Nanobody design against a DUF3572 family protein

Target, a DUF3572 family protein from Alphaproteobacteria (possibly a single domain of it): MPLRSKPDSPNPQVLALAALGWVLESQDRADRYLELTGMDPDTLRAGLGDPAVLVSAIEFLTNHEPDLIRAAEALAVTPEELVAAKDALTP

Starting nanobody (VHH), 118 residues: QVQLVETGGGLVQPGGSLKLSCAASGSISSFDRMGWYRQAPGKQRELVATMILDVAIISEDSVKGRFTISRDNAKNTVYLQMNSLKPEDTAVYYCNALLFGGTIQYYWGQGTQVTVSS

Computed backbone of the complex, before any changes:
């Protein structure tokens, strides 16, 4: 039976992965993100299931409000929903 | 050498459906991120749907019960099922993929035109 792909509130991990995808969409943003977090792309791949990595992507956005707004628009959520996902992944 | 090739675009009436395909070739077994973007004339390219690992993530605006992303790993192919199409969905649709290695490798398809008009 096919899963219906509809928007209930996405779980925090899924939304944070989407936010990371948006960060990586631009080479300039991706380069800044990797520099600020100290990760290389292989480390990033290994950490896609790690809440700390996912939180770091949203933190990157919250440190620059125009990017946070644009990412939220692209993902059809509010900036507050992105912050809530970060909080949910932070113990 | 990796190439992304989109197919499935075309002219369709409002309310119609299209299924876009993006086939990846070359010696890559899977991408870390795949996504569908679209760009209407005079507008910026915008995200439609994305898939990271095997987790599908669909923008609530672009979906609203209408669009579904999926993939077939055996064929290195990602799909975008578009139902209940509207004139505002008219755009060139691009497949995008990222591969994480020593650097992040970015791949874009050439795009396929989707036109929704009566």
């Amino acid at each position: 039976m096919p899963l219906r792909s509809k928007p209930d509130s996405p779980n925090p991990q899924v939304l944070a992965l989407a936010a990371l995808g948006w960060v990586l969409e631009s080479q300039d943003r991706a380069d800044r993100y990797l520099e600020l977090t100290g990760m290389d792309p292989d480390t990033l791949r290994a950490g896609l299931g790690d809440p700390a990595v996912l939180v770091s992507a949203i933190e990157f956005l919250t440190n620059h409000e125009p990017d946070l707004i644009r990412a939220a628009e692209a993902l059809a959520v509010t900036p507050e929903e992105l912050v809530a996902a970060k909080d949910a992944l932070t113990p | 050498q990796v190439q992304l090739v989109e197919t499935g675009g075309g002219l369709v009436q409002p309310g119609g459906s299209l299924k876009l395909s993006c086939a990846a070739s070359g010696s890559i077994s899977s991408f870390d991120r795949m996504g569908w973007y679209r760009q209407a004339p005079g507008k910026q390219r915008e995200l439609v749907a994305t898939m990271i690992l095997d987790v599908a993530i669909i923008s609530e605006d672009s979906v609203k019960g209408r669009f579904t992303i999926s993939r077939d790993n055996a064929k290195n192919t990602v799909y975008l099922q578009m139902n209940s199409l509207k004139p505002e969905d008219t755009a060139v649709y691009y497949c995008n993929a990222l591969l994480f290695g020593g650097t992040i490798q970015y791949y874009w398809g050439q795009g396929t035109q989707v036109t929704v008009s009566s």

The site is mostly helical, with a nonpolar surface that includes target Leu17, Ala18, Leu24, Leu34, Pro41 and Leu44, and charges at Glu25, Asp42 and Arg45. In the starting design, CDR3 covers the region from Leu24 to Leu48, CDR2 lies against Leu17, Ala18 and Leu48, and CDR1 Asp32 forms a salt bridge with target Arg45. Numbering runs sequentially along each chain and follows no antibody scheme.

All structures here are models, so every effect on binding is a prediction and none is a measurement. Mutations are always in the nanobody, and each candidate is built on and compared with the baseline, the best design so far.

Candidate 1. Phe100Tyr, in CDR3, is predicted to be very harmful. The original ring sits among target Leu24, Pro41, Leu44, Arg45 and Leu48, and its backbone hydrogen-bonds to Arg45. With tyrosine, the nanobody cannot be placed reliably. The added hydroxyl may lack room or a polar partner in this largely greasy pocket.

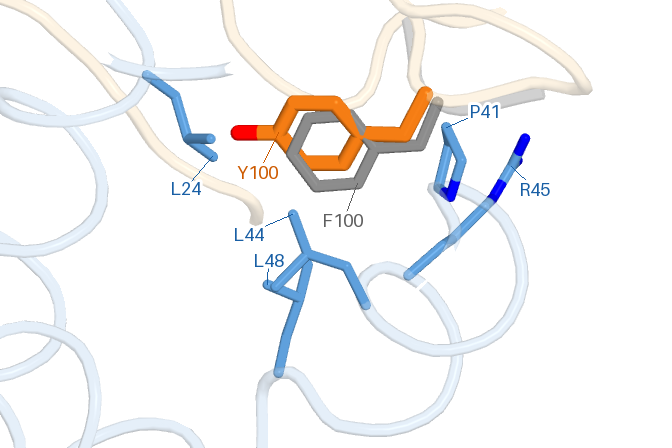
Phe100Tyr beside target Leu24, Pro41, Leu44, Arg45 and Leu48, with the old side chain in gray, the new one in orange and target residues in blue. Dashes in these pictures mark polar contacts in a single prediction; the text goes by what most predictions agree on, which may be fewer bonds.

Candidate 2. With Leu99Asp in CDR3, the modelled interaction gets weaker. Leucine only grazes target Arg45, and although aspartate could in principle pair with that arginine, no dependable binding geometry emerges. The lost contact seems too slight to explain this.

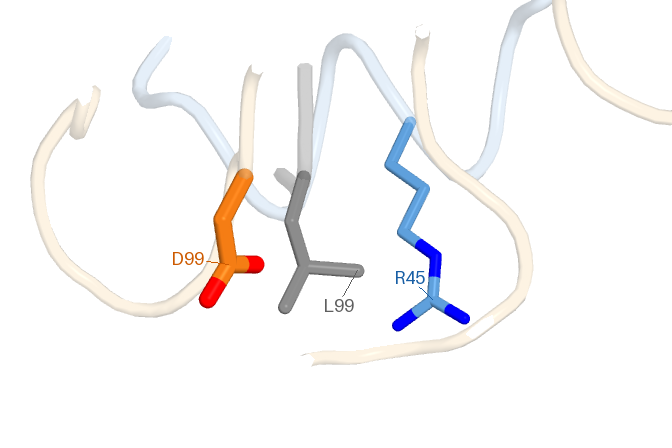
Leu99Asp, shown with target Arg45.

Candidate 3. Phe100Val makes the modelled interface deteriorate, leaving the nanobody's position uncertain. Valine keeps the nonpolar character, but it is short and branches next to the backbone, so it probably cannot reach far enough into the pocket lined by target Pro41, Leu44 and Arg45.

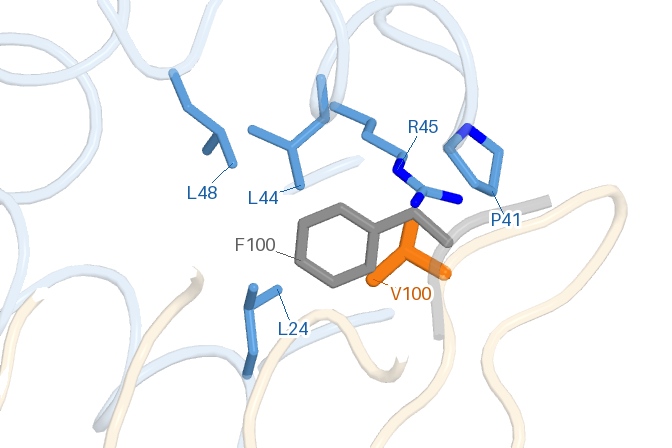
Phe100Val among target Leu24, Pro41, Leu44, Arg45 and Leu48.

Candidate 4. Ser59Leu/Leu99Glu is predicted to be harmful. In the baseline, CDR2 Ser59 brushes target Ala74, Leu75 and Ala76, and Leu99 brushes Arg45. The mutant has no well-defined placement. The two effects cannot be separated, though the result echoes that of aspartate at 99 and suggests an acid is unwelcome there.

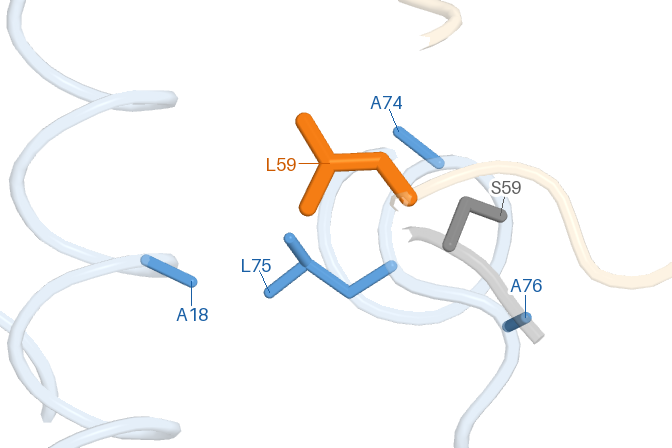
Ser59Leu near target Ala18, Ala74, Leu75 and Ala76.

Candidate 5. Ile52Arg/Phe100Ile weakens the modelled interaction sharply. CDR2 Ile52 rests on target Leu17 and Phe100 fills its pocket, and once both change the complex is no longer modelled with confidence. Arginine brings charge to a nonpolar contact, while isoleucine shares valine's early branching. Either could be responsible.

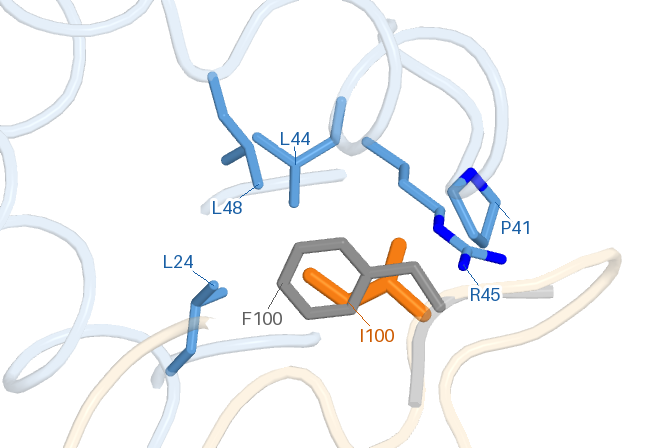
Phe100Ile with target Leu24, Pro41, Leu44, Arg45 and Leu48.

Candidate 6. Ser59Ile is predicted to be harmless, with no clear benefit. Serine's faint contacts with target Ala74 to Ala76 disappear and isoleucine makes no lasting ones, while neighbouring Ile58 settles against target Leu75. One minor contact seems to replace another, and the baseline stays.

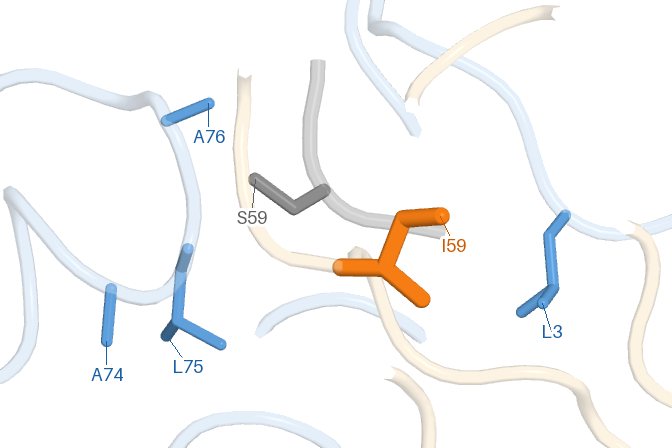
Ser59Ile near target Leu3, Ala74, Leu75 and Ala76.

Candidate 7. Ser59Gly/Ile104Leu leaves the modelled interface about as good as before. Glycine gives up serine's light contacts, and CDR3 Leu104 lies against target Leu34 and Pro41 just as isoleucine does. That patch appears to accept either aliphatic shape. Neither mutation is kept.

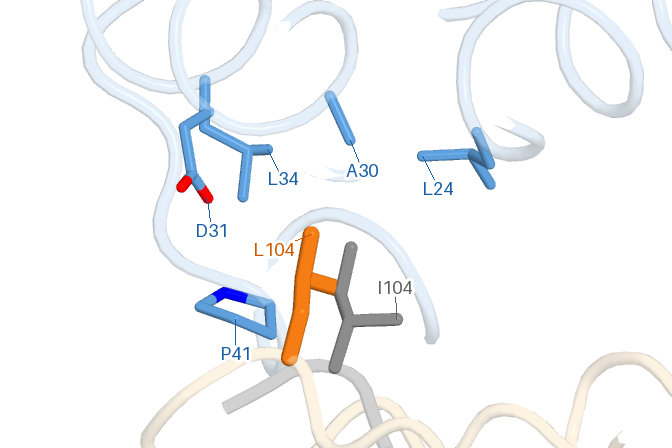
Ile104Leu beside target Leu24, Ala30, Asp31, Leu34 and Pro41.

Candidate 8. With Ile58Val/Phe100Leu, the modelled interface improves. CDR2 Val58 lightly touches target Leu75, where the baseline's isoleucine has no consistent contact. Leu100 holds on to target Pro41, Leu44 and Arg45 but gives up Leu24, Leu48 and the backbone hydrogen bond to Arg45. Leucine branches farther out than valine or isoleucine and may suit the pocket's core, although the credit cannot be divided between the mutations. This becomes the baseline.

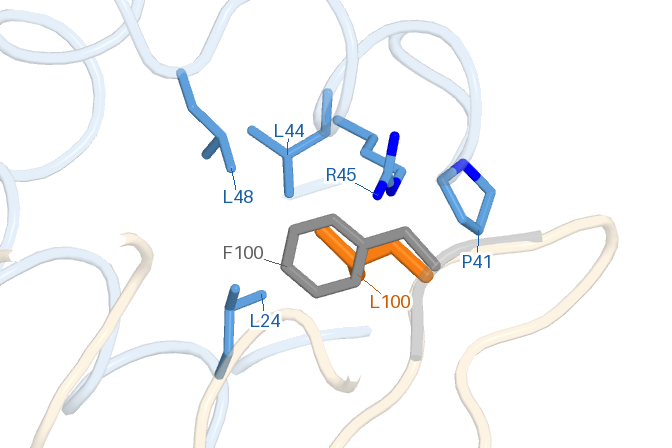
Phe100Leu among target Leu24, Pro41, Leu44, Arg45 and Leu48.

Candidate 9. Leu53Gly/Gly101Ser is predicted to be helpful. CDR2 position 53 loses its packing against target Leu48. In CDR3, Gly101's backbone hydrogen bond to target Asp42 gives way to light contacts of serine with Pro41, Asp42 and Arg45, and Gly102 now bonds to Asp42 through its backbone. The loop may sit more comfortably this way, but the contacts offer no clear explanation. Both mutations are carried forward.

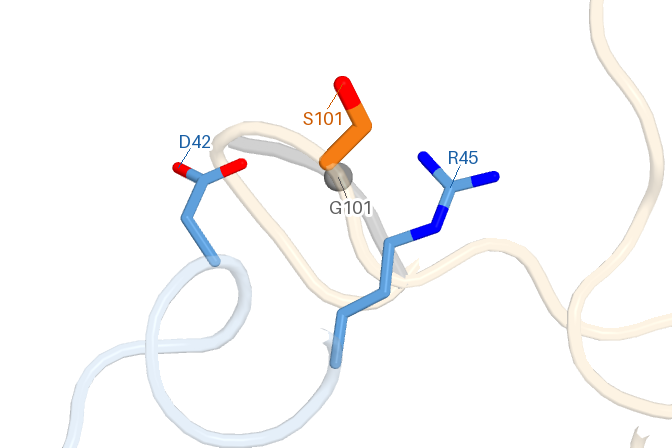
Gly101Ser next to target Asp42 and Arg45.

Candidate 10. Under Leu100Phe/Ser101Asn, the modelled interface deteriorates badly. Phenylalanine regains target Leu24 while keeping Pro41, Leu44 and Arg45, and asparagine still skims Pro41 and Asp42 but no longer Arg45. Such small changes do not account for so large a drop. Two bulkier neighbours might strain the loop.

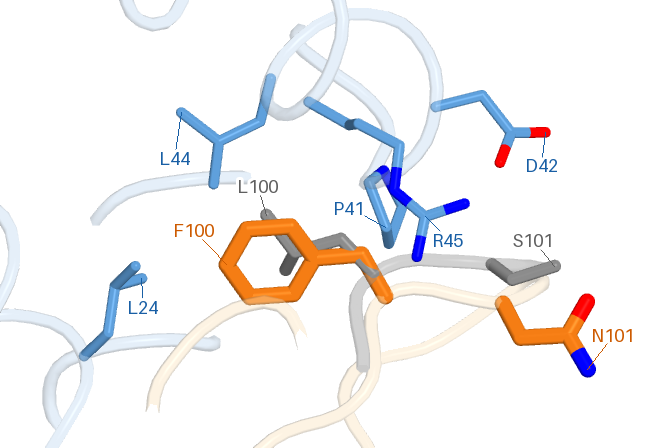
Leu100Phe/Ser101Asn with target Leu24, Pro41, Asp42, Leu44 and Arg45.

Candidate 11. Arg33His/Ile104Gly is predicted to be strongly harmful, and no trustworthy arrangement of the complex is found. In the baseline, CDR1 Arg33 forms a salt bridge with target Glu25, and Ile104 covers Leu34 and Pro41. Histidine is shorter and mostly uncharged, while glycine removes the nonpolar cover and may loosen CDR3.

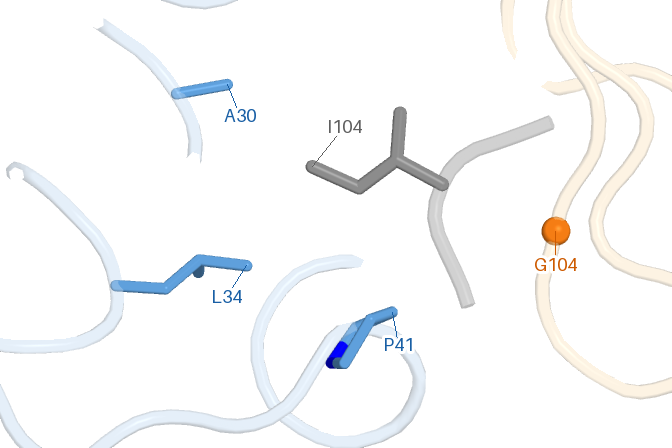
Ile104Gly laid onto the earlier design's pose, with target Ala30, Leu34 and Pro41.

Candidate 12. Arg33Ile makes the modelled interaction stronger. The salt bridge to target Glu25 goes, as does a hydrogen bond from framework Tyr37 to that glutamate, and isoleucine merely brushes target Leu24. A compact nonpolar residue may be easier to bury beside Leu24 than a long charged one. The bridge is evidently dispensable, which casts suspicion on Ile104Gly in candidate 11, though histidine may have its own cost. Ile33 joins the baseline.

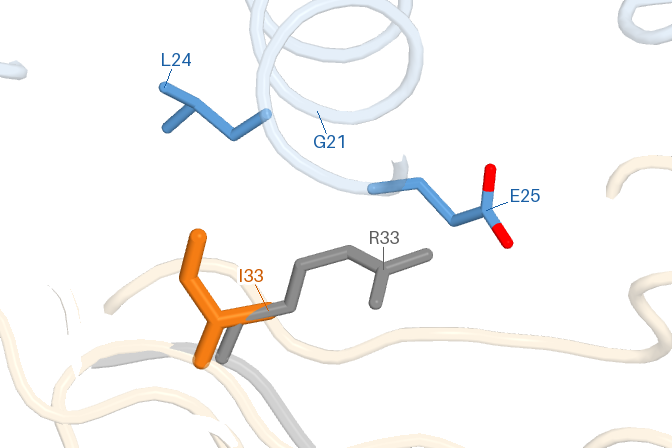
Arg33Ile near target Gly21, Leu24 and Glu25.

Candidate 13. Leu98Ile/Leu99Lys/Ile104Tyr/Tyr106Asn, all in CDR3, is predicted to be helpful. Ile98 keeps leucine's contact with target Leu24, and position 99 has no persistent contact before or after. Tyr104 leaves target Pro41, spreads across Leu24, Gln27, Ala30 and Leu34, and takes over the hydrogen bond to the Leu24 backbone from Tyr106. The smaller Asn106 trades contact with Gln27 for packing against Glu25 and a bond to its backbone.

The nanobody also shifts. Framework Glu46 meets target Ala74, and framework Leu47 makes a backbone hydrogen bond with Ala74 and rests on Leu75, while CDR2 Val55 leaves target Val14. The gain plausibly comes from this rearrangement as a whole, and all four mutations are kept.

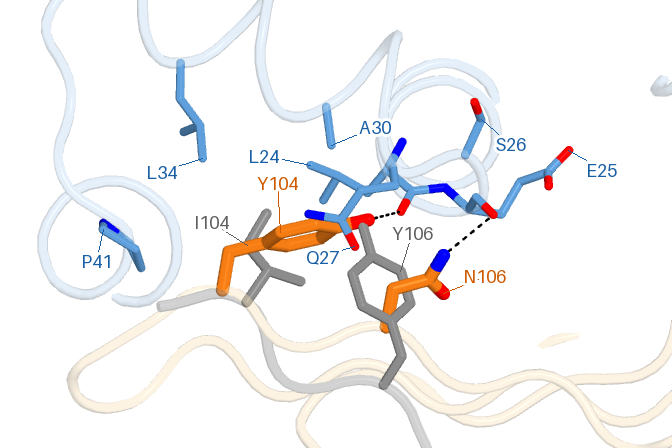
Ile104Tyr/Tyr106Asn with target Leu24, Glu25, Ser26, Gln27, Ala30, Leu34 and Pro41.

Candidate 14. With Ile33Thr/Ser59Tyr/Gly102Glu/Asn106Trp, the modelled interaction gets much weaker and the binding mode becomes uncertain. In the baseline, Ile33 grazes target Leu24, Ser59 grazes Leu3 and Ala76, Gly102 bonds to Asp42, and Asn106 bonds to the Glu25 backbone. Glutamate could be repelled by Asp42 and tryptophan could crowd Glu25, but no single cause can be identified.

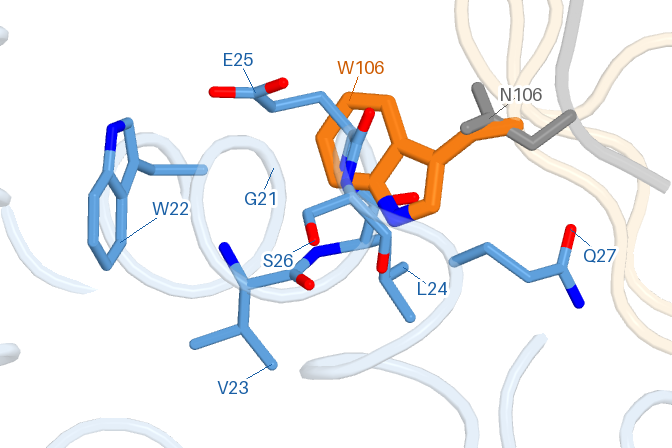
Asn106Trp laid onto the earlier design's pose, with target residues Gly21 through Gln27.

Candidate 15. Ile98Leu/Ser101Gly/Tyr104Ile/Asn106Tyr, which restores four starting residues, is predicted to be harmful. The earlier contacts return: Gly101 with target Asp42, Ile104 with Leu34 and Pro41, Tyr106 with Leu24 and Gln27, and the backbone at 100 with Arg45. Position 98 stays on Leu24. The framework contacts with target Ala74 and Leu75 vanish even though Lys99 remains, so lysine alone does not appear to sustain the shifted arrangement.

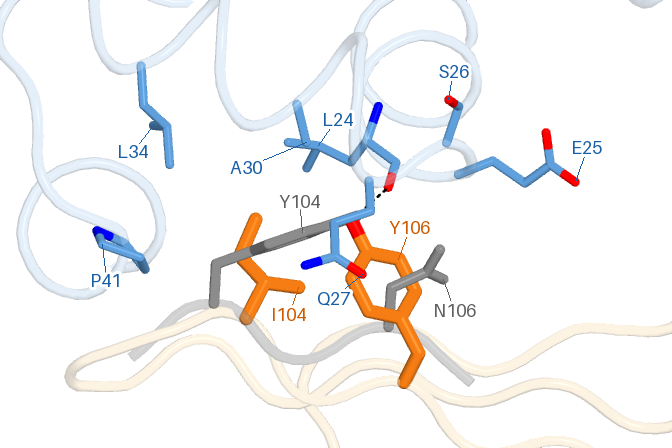
Tyr104Ile/Asn106Tyr with target Leu24, Glu25, Ser26, Gln27, Ala30, Leu34 and Pro41.

Candidate 16. Ser59Lys/Asn106Asp causes the modelled interface to deteriorate severely, with no reliable placement. Ser59 has only glancing contacts with target Leu3 and Ala76, whereas Asn106 lies against Glu25 and bonds to its backbone. Aspartate has nearly the same shape, but lacks the amide hydrogen-bond donor and puts a negative charge beside the glutamate. That is a likely cause, although lysine may contribute.

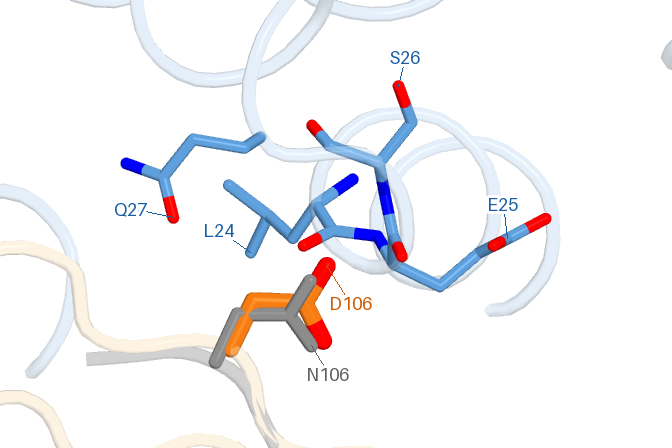
Asn106Asp laid onto the earlier design's pose, with target Leu24, Glu25, Ser26 and Gln27.

The best design overall is candidate 13. It carries Arg33Ile/Leu53Gly/Ile58Val/Leu98Ile/Leu99Lys/Phe100Leu/Gly101Ser/Ile104Tyr/Tyr106Asn, has a confidently modelled interface, and is predicted to bind far better than the starting nanobody.

Final sequence: QVQLVETGGGLVQPGGSLKLSCAASGSISSFDIMGWYRQAPGKQRELVATMIGDVAIVSEDSVKGRFTISRDNAKNTVYLQMNSLKPEDTAVYYCNAIKLSGTYQNYWGQGTQVTVSS

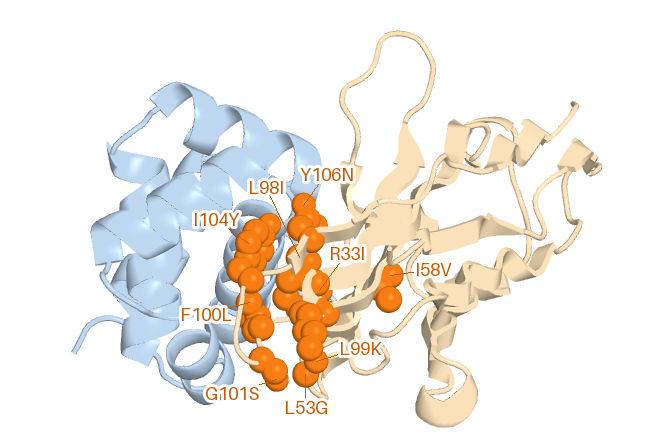
The whole final complex, with the target in pale blue, the nanobody in pale orange and the side chains that differ from the start as orange spheres.

For this target, the predictions favor nonpolar packing edged by hydrogen bonds to the backbone. In CDR3, that means leucine at 100 against target Pro41, Leu44 and Arg45, an aliphatic residue at 98 on Leu24, and small residues at 101 and 102 beside Asp42. Tyrosine at 104 with asparagine at 106 suits the stretch from target Leu24 to Leu34, though the pair is only tested alongside other mutations. In CDR1, isoleucine is preferred to arginine at 33, and Asp32 keeps its salt bridge with target Arg45.

In the best model, CDR2 Ile52, Val55 and Ile57 cover the nonpolar surface around target Leu17, while the backbone at 56 and 58 pairs with the target's N-terminus. The framework also takes part: nanobody Tyr37, Arg45 and Trp108 surround target Glu25, and Glu46 and Leu47 meet the Ala74 and Leu75 region. Position 59 tolerates isoleucine or glycine without benefit.

The predictions argue against tyrosine or valine at 100 and against an acid at 99. With less certainty, because the mutations come in groups, they also argue against arginine at 52, glycine at 104, and acids at 102 or 106, next to the target's own Asp42 and Glu25.